# Swapping side chains in a minibinder against a squalene/phytoene synthase family protein

The target is a squalene/phytoene synthase family protein from Erythrobacteraceae.

Target sequence: MQSDRLDLLPHEQRLALTYAPREARTYCHTLMQFDARLADIVRTIREPILAQMRLAWWRDRLRDTPENWPVGEPLLAELKSWGKTARKLEAVVDGWELLIGEDQLTADDVTSFATSRGAGWAALAAVIGEDPDAAATAGADWALVDLACNLSSPEEQDTVAQILRERMMRAVALPRSLRSLAVLHTLALRAAHKNRGLLDGPGAMGLAMRVGIFGR

Starting binder sequence: ETVEEIVREIEEIFAKATPEQQRNYKALYNFFLKRMKRFKDGGMSERRFKRFLKHFRDYLRRYFQ

The two are predicted to dock like this:
């Protein structure tokens, strides 16, 4: 039905991934693909209950022992290398479920969604032996700005804008193994300050490259 | 409209289903039961559970008429 489209990543994520060091790159790519798969379920399945059942399938698999995972799903095959940490990605599923349907997003929905996607980055940090707290913070900041850039409803845009103003996002120190997140987070800080998209404007690409190469 | 009222309506729709309809929607009913258990166990807020219930009821109304 749709499994052959899970690899299509947004441009800024593909760029950020090129700066991931070899030892972390596969894990980071798997997280990005998993997140994109959930996003695709929410965007393409028009019937809310069917979308929720598809997300519940992922939740159930993540709660189950990897030995029971079906062999026909490439993302589950990749997630076996995450071991017990893969279950922490259940939070990302819970986050995307909040966006199912035509209901207006509340401030609590927006905050919970950002926190849930940040938990995915925290799980990545944990599986590669890094501090999950810094990754959670940076990931949630990025997720909030990413959401703001992709909303079309003016009312929802205003809700996210208010949350961004109150959040007072700041630079987060991230290790080299999380360089891809450092790139995404720095782009998010810039976009939030300039009220622009993640790669909008000529300075965004230069900033991404400097952070990708130098970490700052 | 309360969570209890919506649940009652959902149960009535399933109760009126023909044996053929019940076989075709077994997975859907099991999913509904799982969500009720998750809510009962404190695994989701009442607001989120009510939102799910409204979506579930709307879906059933379209297919059970």
């Amino acid at each position: 039905m749709q499994s052959d489209r899970l690899d299509l990543l947004p441009h800024e994520q593909r760029l950020a991934l090129t700066y991931a060091p070899r030892e972390a790159r596969t894990y980071c790519h798997t997280l990005m693909q998993f997140d994109a798969r959930l996003a695709d379920i929410v965007r393409t399945i028009r019937e809310p209950i069917l979308a929720q059942m598809r997300l519940a399938w992922w939740r159930d698999r993540l709660r189950d022992t990897p030995e029971n995972w079906p062999v026909g799903e490439p993302l589950l095959a990749e997630l076996k290398s995450w071991g017990k940490t893969a279950r922490k990605l259940e939070a990302v599923v819970d986050g995307w479920e909040l966006l199912i349907g035509e209901d207006q997003l509340t401030a609590d929905d927006v905050t919970s969604f950002a926190t849930s996607r940040g938990a995915g980055w925290a799980a990545l940090a944990a599986v590669i032996g890094e501090d999950p707290d810094a990754a959670a913070t940076a990931g949630a900041d990025w997720a909030l700005v990413d959401l703001a850039c992709n909303l079309s409803s003016p009312e929802e845009q205003d809700t996210v804008a208010q949350i961004l103003r109150e959040r007072m996002m700041r630079a987060v120190a991230l290790p080299r193994s999380l360089r891809s997140l450092a790139v995404l987070h720095t782009l998010a800080l810039r976009a939030a300050h300039k009220n622009r998209g993640l790669l909008d404007g000529p300075g965004a690409m230069g900033l991404a490259m400097r952070v990708g190469i130098f970490g700052r | 409209e309360t969570v209890e009222e919506i649940v009652r309506e959902i149960e009535e729709i399933f109760a009126k289903a023909t044996p053929e309809q019940q076989r075709n929607y077994k997975a859907l009913y099991n999913f509904f039961l799982k969500r009720m258990k998750r809510f009962k166990d404190g695994g989701m807020s009442e607001r989120r559970f009510k939102r799910f219930l409204k979506h579930f009821r709307d879906y059933l109304r379209r297919y059970f008429q």

Every structure and every effect on binding described here is computed, not measured.

## Valine in place of Phe52, asparagine in place of His55, lysine in place of Arg62

All three positions lie on the binder's third helix. Phe52 rests on target Ile49, His55 covers target Pro48 and Ile49 and hydrogen-bonds to Asp103, and Arg62 forms a salt bridge with target Glu47.

This design is a poorer predicted binder, so the starting binder remains the parent sequence. Lys62 keeps the bridge and Asn55 hydrogen-bonds to target Gln52 instead, but Val52 only grazes the surface. Lost hydrophobic packing is a plausible cause.

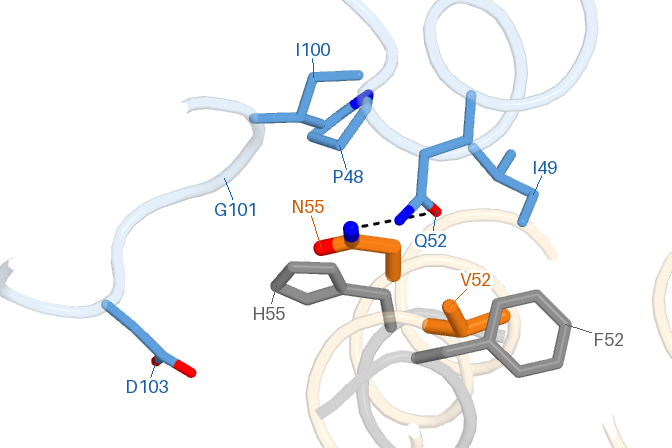
Asn55 and Val52 near target Pro48, Ile49 and Gln52, with old side chains gray, new ones orange and target residues blue. The close-ups each come from a single predicted structure, whose polar contacts are dashed; some don't hold up in repeat predictions, and the text doesn't count them.

## Aspartate in place of Phe52, phenylalanine in place of Arg62, leucine in place of Tyr63

Phe52 lies against target Ile49, while Arg62 pairs with target Glu47, which Tyr63 just brushes.

The swaps are predicted to impair binding severely, leaving no reliable pose. A carboxylate beside a hydrophobic residue and a missing salt bridge may both contribute.

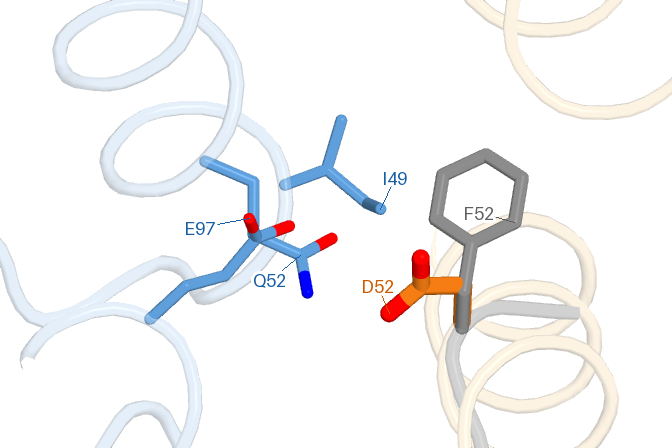
Asp52 overlaid on the parent's pose, near target Ile49, Gln52 and Glu97.

## Glutamine in place of Ala27, lysine in place of Arg38, phenylalanine in place of Tyr63

On the binder's second helix, Ala27 hardly reaches target Met53, and Arg38 bridges to target Asp94 near the like-charged Arg59. Tyr63 skims target Glu47.

Predicted binding is essentially unchanged, and the parent sequence stays. Gln27 gains packing on target Met53, Lys38 loses the bridge and Phe63 makes no lasting contact. Gains and losses may cancel.

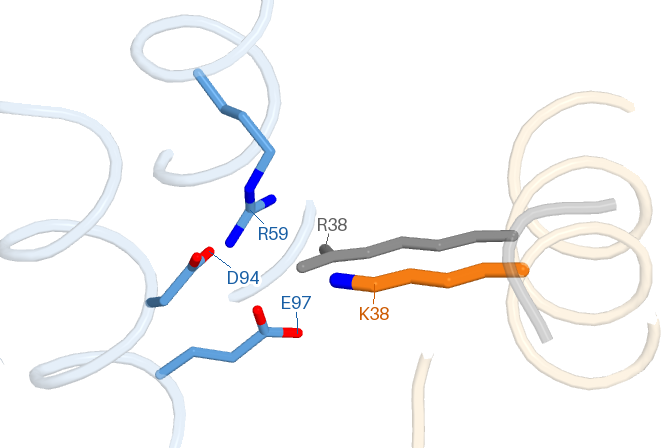
Lysine in place of Arg38, near target Arg59, Asp94 and Glu97.

## Tryptophan in place of Phe31, asparagine in place of Arg38, glutamate in place of Arg62

Phe31, on the second helix, nestles against target Gln52, Met53 and Ala56. The arginines pair with target Asp94 and Glu47.

By the model, this design is far less likely to bind, and its placement is uncertain. Tryptophan may be too bulky, and Glu62 probably repels target Glu47.

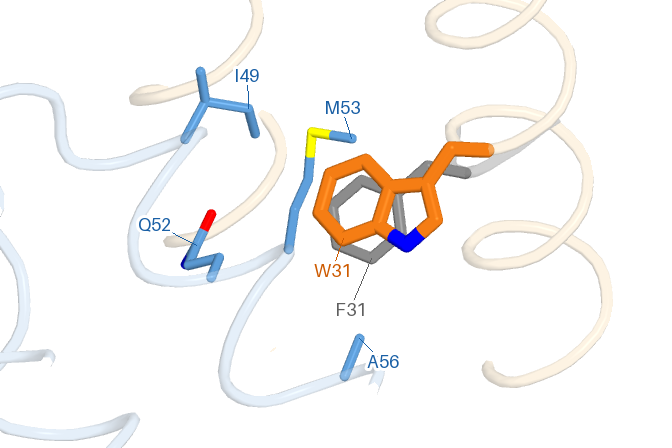
Tryptophan in place of Phe31, near target Gln52, Met53 and Ala56.

## Serine in place of Phe31, glutamate in place of Arg38, asparagine in place of Tyr59

Phe31 covers the patch around target Met53, Arg38 pairs with target Asp94, and third-helix Tyr59 lies on target Glu47 and Ile49.

The result is a much poorer predicted binder with no dependable pose. Losing both rings probably strips away packing, while Glu38 would face acidic neighbors.

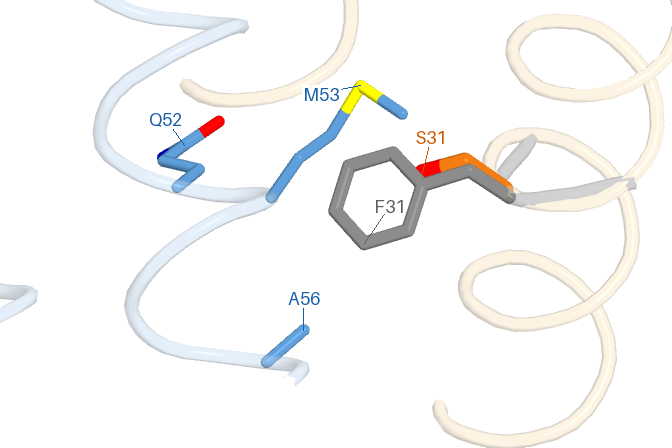
Ser31 overlaid on the parent's pose, near target Gln52, Met53 and Ala56.

## Alanine in place of Arg47, serine in place of Arg48, glutamate in place of Arg51

Early in the third helix, Arg47 bridges to target Asp109, Arg48 leans on target Leu98, and Arg51 bridges to target Asp103 and Asp109.

Predicted binding falls sharply, and no convincing complex emerges. This acidic part of the target likely needs a positive partner.

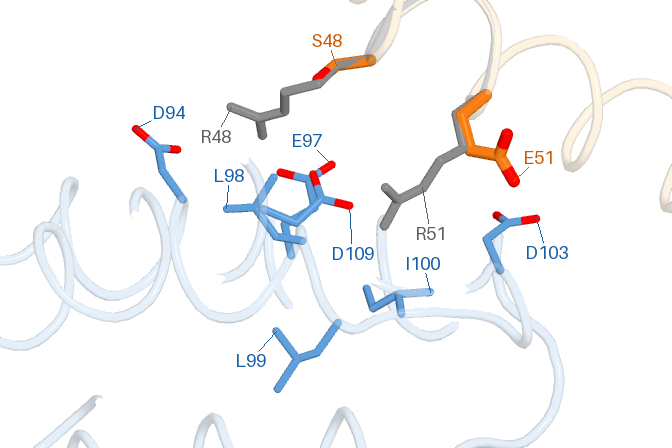
Glu51 and Ser48 overlaid on the parent's pose, near target Leu98, Asp103 and Asp109.

## Methionine in place of Ala27, lysine in place of Arg47, serine in place of Arg48

Ala27 grazes target Met53, Arg47 pairs with target Asp109, and Arg48 rests on target Leu98.

The design is about as likely to bind as its parent, by the model, and is not kept. Met27 reaches target Met53, Lys47 keeps the bridge and hydrogen-bonds to target Thr106, and Ser48 makes little contact. Ser48 alone therefore seems unlikely to explain the previous design's fall.

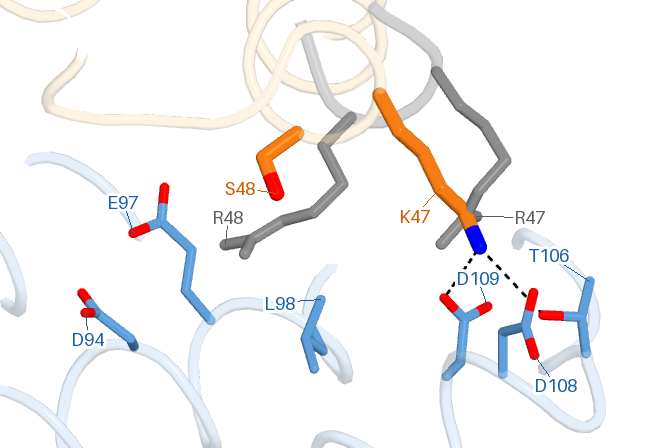
The new Lys47 and Ser48, near target Leu98, Thr106 and Asp109.

## Asparagine in place of Lys34, valine in place of His55, tyrosine in place of Arg62

Second-helix Lys34 bridges to target Asp60, His55 contacts target Pro48, Ile49 and Asp103, and Arg62 bridges to target Glu47.

These swaps are predicted to impair binding greatly, with no trustworthy pose. Giving up salt bridges and a hydrogen bond together may cost too much.

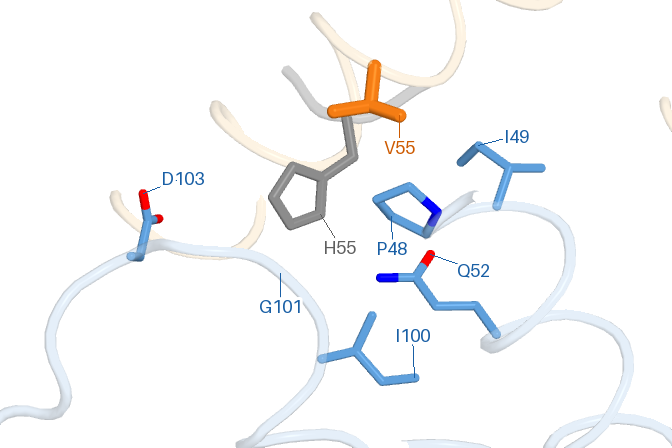
Valine in place of His55, near target Pro48, Ile49 and Asp103.

## Tyrosine in place of Phe31, leucine in place of Arg38, aspartate in place of Tyr63

Phe31 sits on the target's Met53 patch, Arg38 pairs with target Asp94, and Tyr63 brushes target Glu47.

The model finds binding far less likely and cannot place the binder reliably. A buried hydroxyl, a lost bridge or repulsion from target Glu47 could each be responsible.

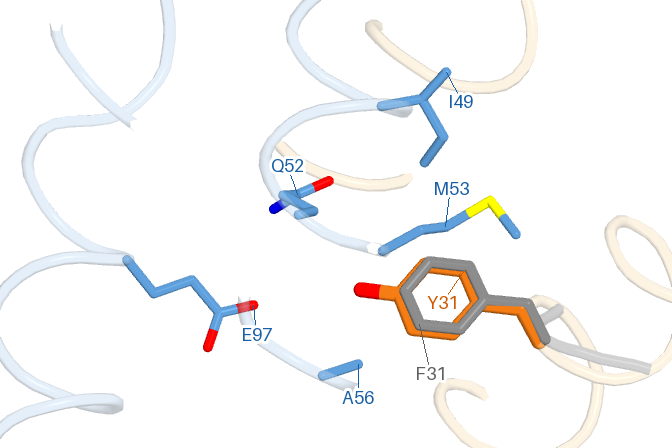
Tyrosine in place of Phe31, near target Gln52, Met53 and Ala56.

## Glutamate in place of Phe31, lysine in place of Arg47, arginine in place of Tyr59

The two rings pack around target Met53 and Ile49, and Arg47 bridges to target Asp109.

This is a far poorer predicted binder, without a settled pose. Lys47 is tolerated in an earlier design, so suspicion falls on exchanging rings for charges.

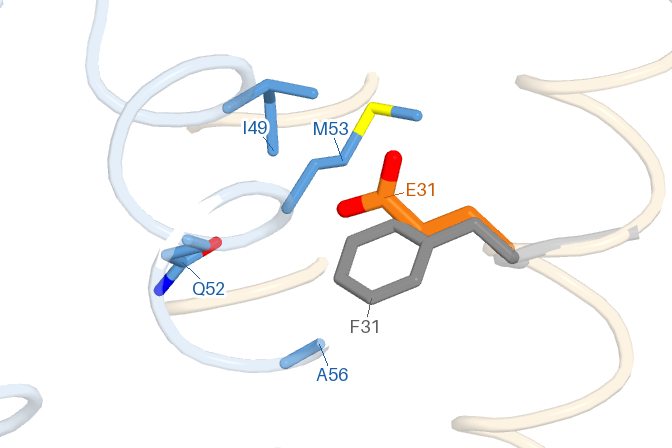
Glu31 overlaid on the parent's pose, near target Ile49, Met53 and Ala56.

## Histidine in place of Phe52, lysine in place of Phe56, phenylalanine in place of Tyr63

Phe52 and Phe56 both press on target Ile49 from the third helix, while Tyr63 skims target Glu47.

Modelled binding drops steeply, and the pose is unresolved. Polarity and charge together probably suit the target's hydrophobic Ile49 poorly.

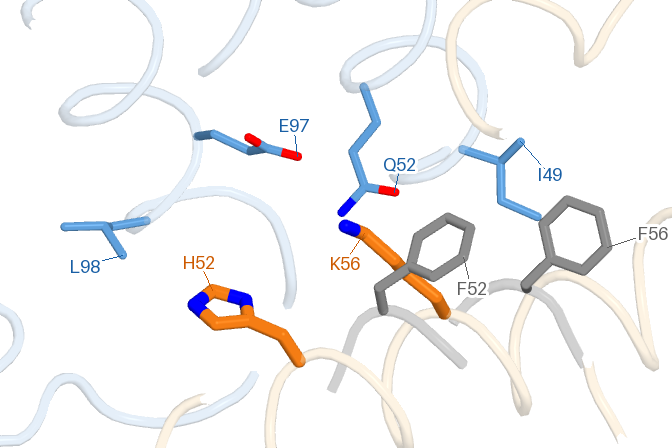
The new His52 and Lys56, near target Ile49 and Gln52.

## Valine in place of Leu28, asparagine in place of Arg35, lysine in place of Arg62

On the second helix, Leu28 rests on target Met53, and Arg35 bridges to target Glu97 close to the target's positive Arg59. Arg62 pairs with target Glu47.

This design is a far better predicted binder and becomes the parent sequence. Val28 makes only light contact, Asn35 has no steady partner, and Lys62 keeps its bridge. The gains appear elsewhere: Arg38 and Arg48 now pair with target Glu97, and Phe31 reaches target Ile49. Removing Arg35 may relieve crowded positive charge, although no design isolates that swap.

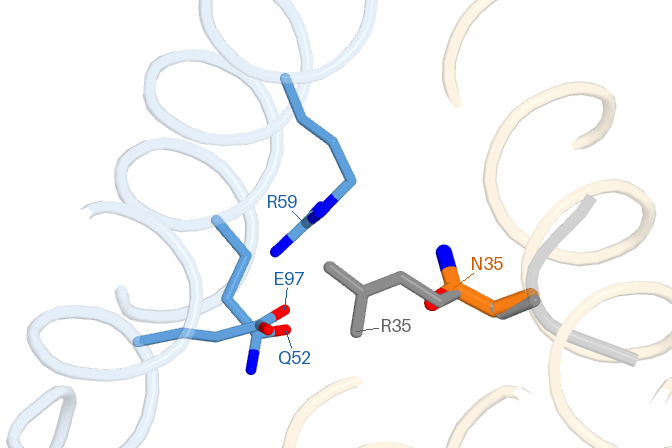
Asparagine in place of Arg35, near target Gln52, Arg59 and Glu97.

## Tyrosine in place of Arg51, asparagine in place of His55, arginine in place of Lys62

In the new parent, Arg51 lies on target Asp103 and bridges to Asp109. His55 hydrogen-bonds to target Asp103, and Lys62 pairs with target Glu47.

The swaps are predicted to impair binding. Tyr51 hydrogen-bonds to the target's backbone at Ile100, Glu102 and Asp103, and Arg62 keeps its bridge. That apparently does not repay the loss of Arg51's charge and His55's hydrogen bond.

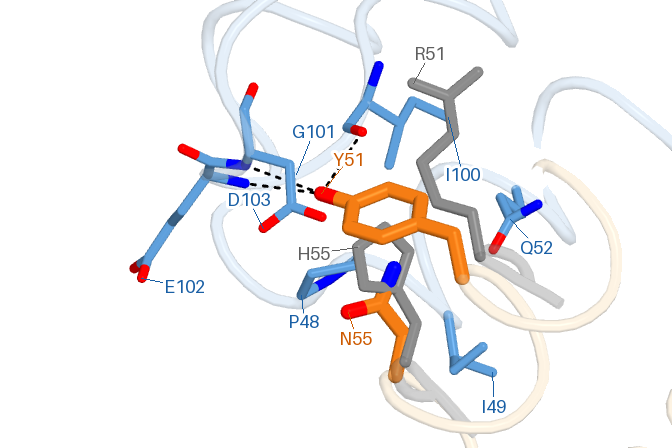
The new Tyr51 and Asn55, near target Pro48, Ile100 and Asp103.

## Aspartate in place of Val28, histidine in place of Phe31, phenylalanine in place of Lys62

Val28 grazes target Met53, Phe31 packs against target Ile49, Gln52, Met53 and Ala56, and Lys62 bridges to target Glu47.

Binding becomes much less likely, by the model, with no credible pose. Polar groups on a largely hydrophobic patch and the missing bridge are plausible causes.

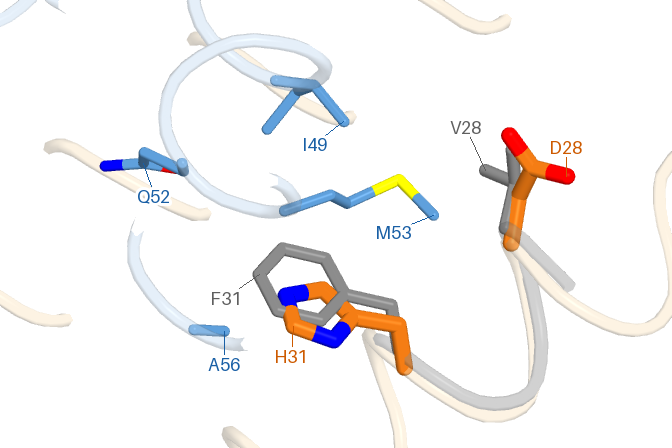
His31 and Asp28 overlaid on the parent's pose, near target Ile49, Met53 and Ala56.

## Isoleucine in place of both Arg48 and Arg51, leucine in place of Phe56

The arginines bridge to target Glu97 and Asp109, and Phe56 rests on target Ile49.

The design is a much poorer predicted binder. Ile48 and Leu56 still pack, but Ile51 hardly reaches the target. Both arginines' bridges vanish, as do those of binder Arg38, suggesting that hydrophobic contact cannot replace charge pairing here.

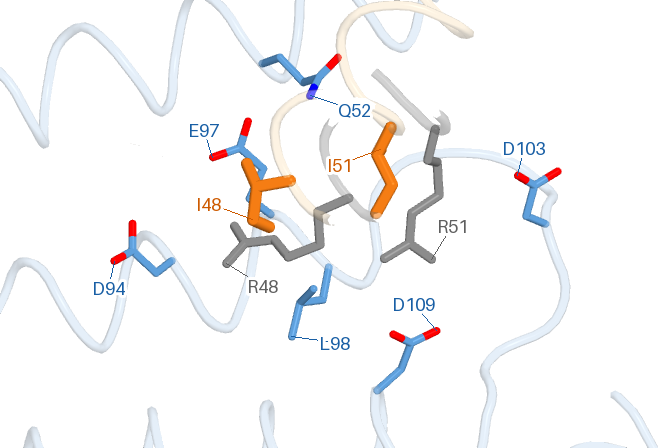
The new Ile48 and Ile51, near target Glu97, Leu98 and Asp109.

## Valine in place of Ile10, tyrosine in place of Phe39, lysine in place of Arg51

First-helix Ile10 and second-helix Phe39 have no lasting target contacts, whereas Arg51 pairs with target Asp109.

Predicted binding holds level, and the parent sequence stays. Val10 and Tyr39 remain unengaged. Lys51 trades the bridge for backbone hydrogen bonds to target Leu98 and Ile100, so positive charge may matter more than one particular pairing.

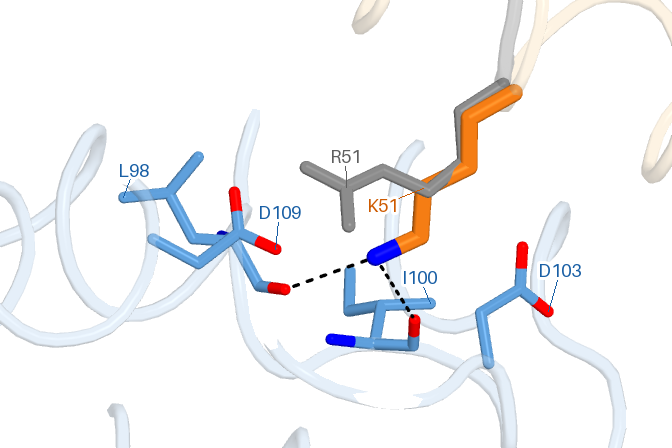
Lysine in place of Arg51, near target Leu98, Ile100 and Asp109.

## Alanine in place of Arg48, valine in place of Phe52, phenylalanine in place of Tyr59

Arg48 contacts target Glu97 and Leu98, Phe52 lies on target Ile49, and Tyr59 spans target Glu47, Ile49 and Leu50.

By the model, this design is less likely to bind. Ala48 loses contact, Val52 only brushes the target, and Phe59 packs against target Glu47 alone. Thinner packing and the lost bridge probably share the blame.

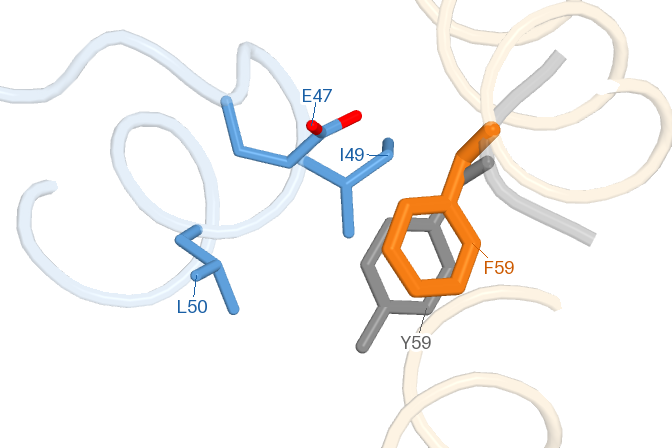
Phenylalanine in place of Tyr59, near target Glu47, Ile49 and Leu50.

## Aspartate in place of Ala27, threonine in place of Phe56, isoleucine in place of Phe64

Ala27 skims target Met53, Phe56 rests on target Ile49, and Phe64, late in the third helix, has no steady target partner.

The swaps are predicted to improve binding and are carried forward. Asp27 and Thr56 touch the target only lightly, and Ile64 stays unengaged. Binder His55 exchanges target Ile49 and Asp103 for packing on Ile100 and a hydrogen bond to Gln52. These contacts do not clearly explain the gain.

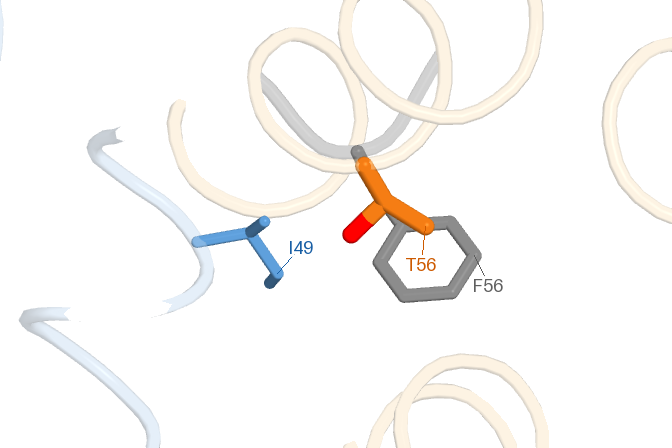
Threonine in place of Phe56, beside target Ile49.

## The final design and what the target wants

The best design carries Asp27, Val28, Asn35, Thr56, Lys62 and Ile64, and is a far better predicted binder than the start.

Final sequence: ETVEEIVREIEEIFAKATPEQQRNYKDVYNFFLKNMKRFKDGGMSERRFKRFLKHTRDYLRKYIQ

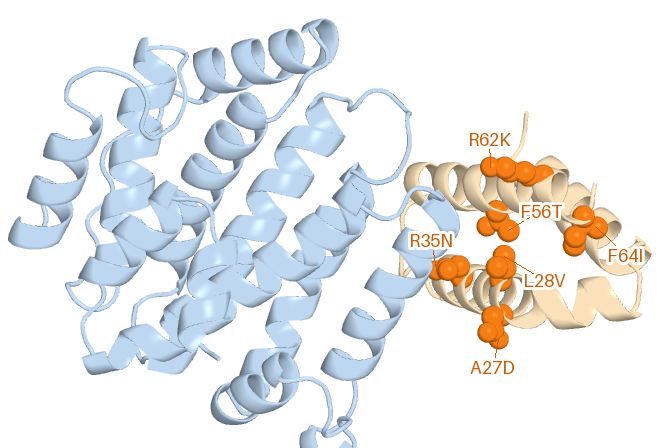
The final complex, with the target pale blue, the binder pale orange and side chains that differ from the start as orange spheres.

Because the swaps come in groups, lessons about single positions are inferences. The predictions favor rings over the target's Pro48 to Ala56 stretch: binder Phe31, Phe52, His55 and Tyr59. Every design that replaces one of them fares worse, whereas binder position 56 can do without its ring.

Around this core, the predictions favor positive side chains facing the target's acids: binder Lys34 with target Asp60, Arg38 with Asp94, Arg48 with Glu97, Arg47 and Arg51 with Asp109, and Lys62 with Glu47. Lysine also appears acceptable at binder positions 38, 47 and 51. Position 35, near target Arg59, is the exception, where the best design has a neutral asparagine.

The predictions argue against small, polar or charged replacements at binder positions 31 and 52, against enlarging Phe31, and against giving up the positive charge at binder positions 38, 51 and 62.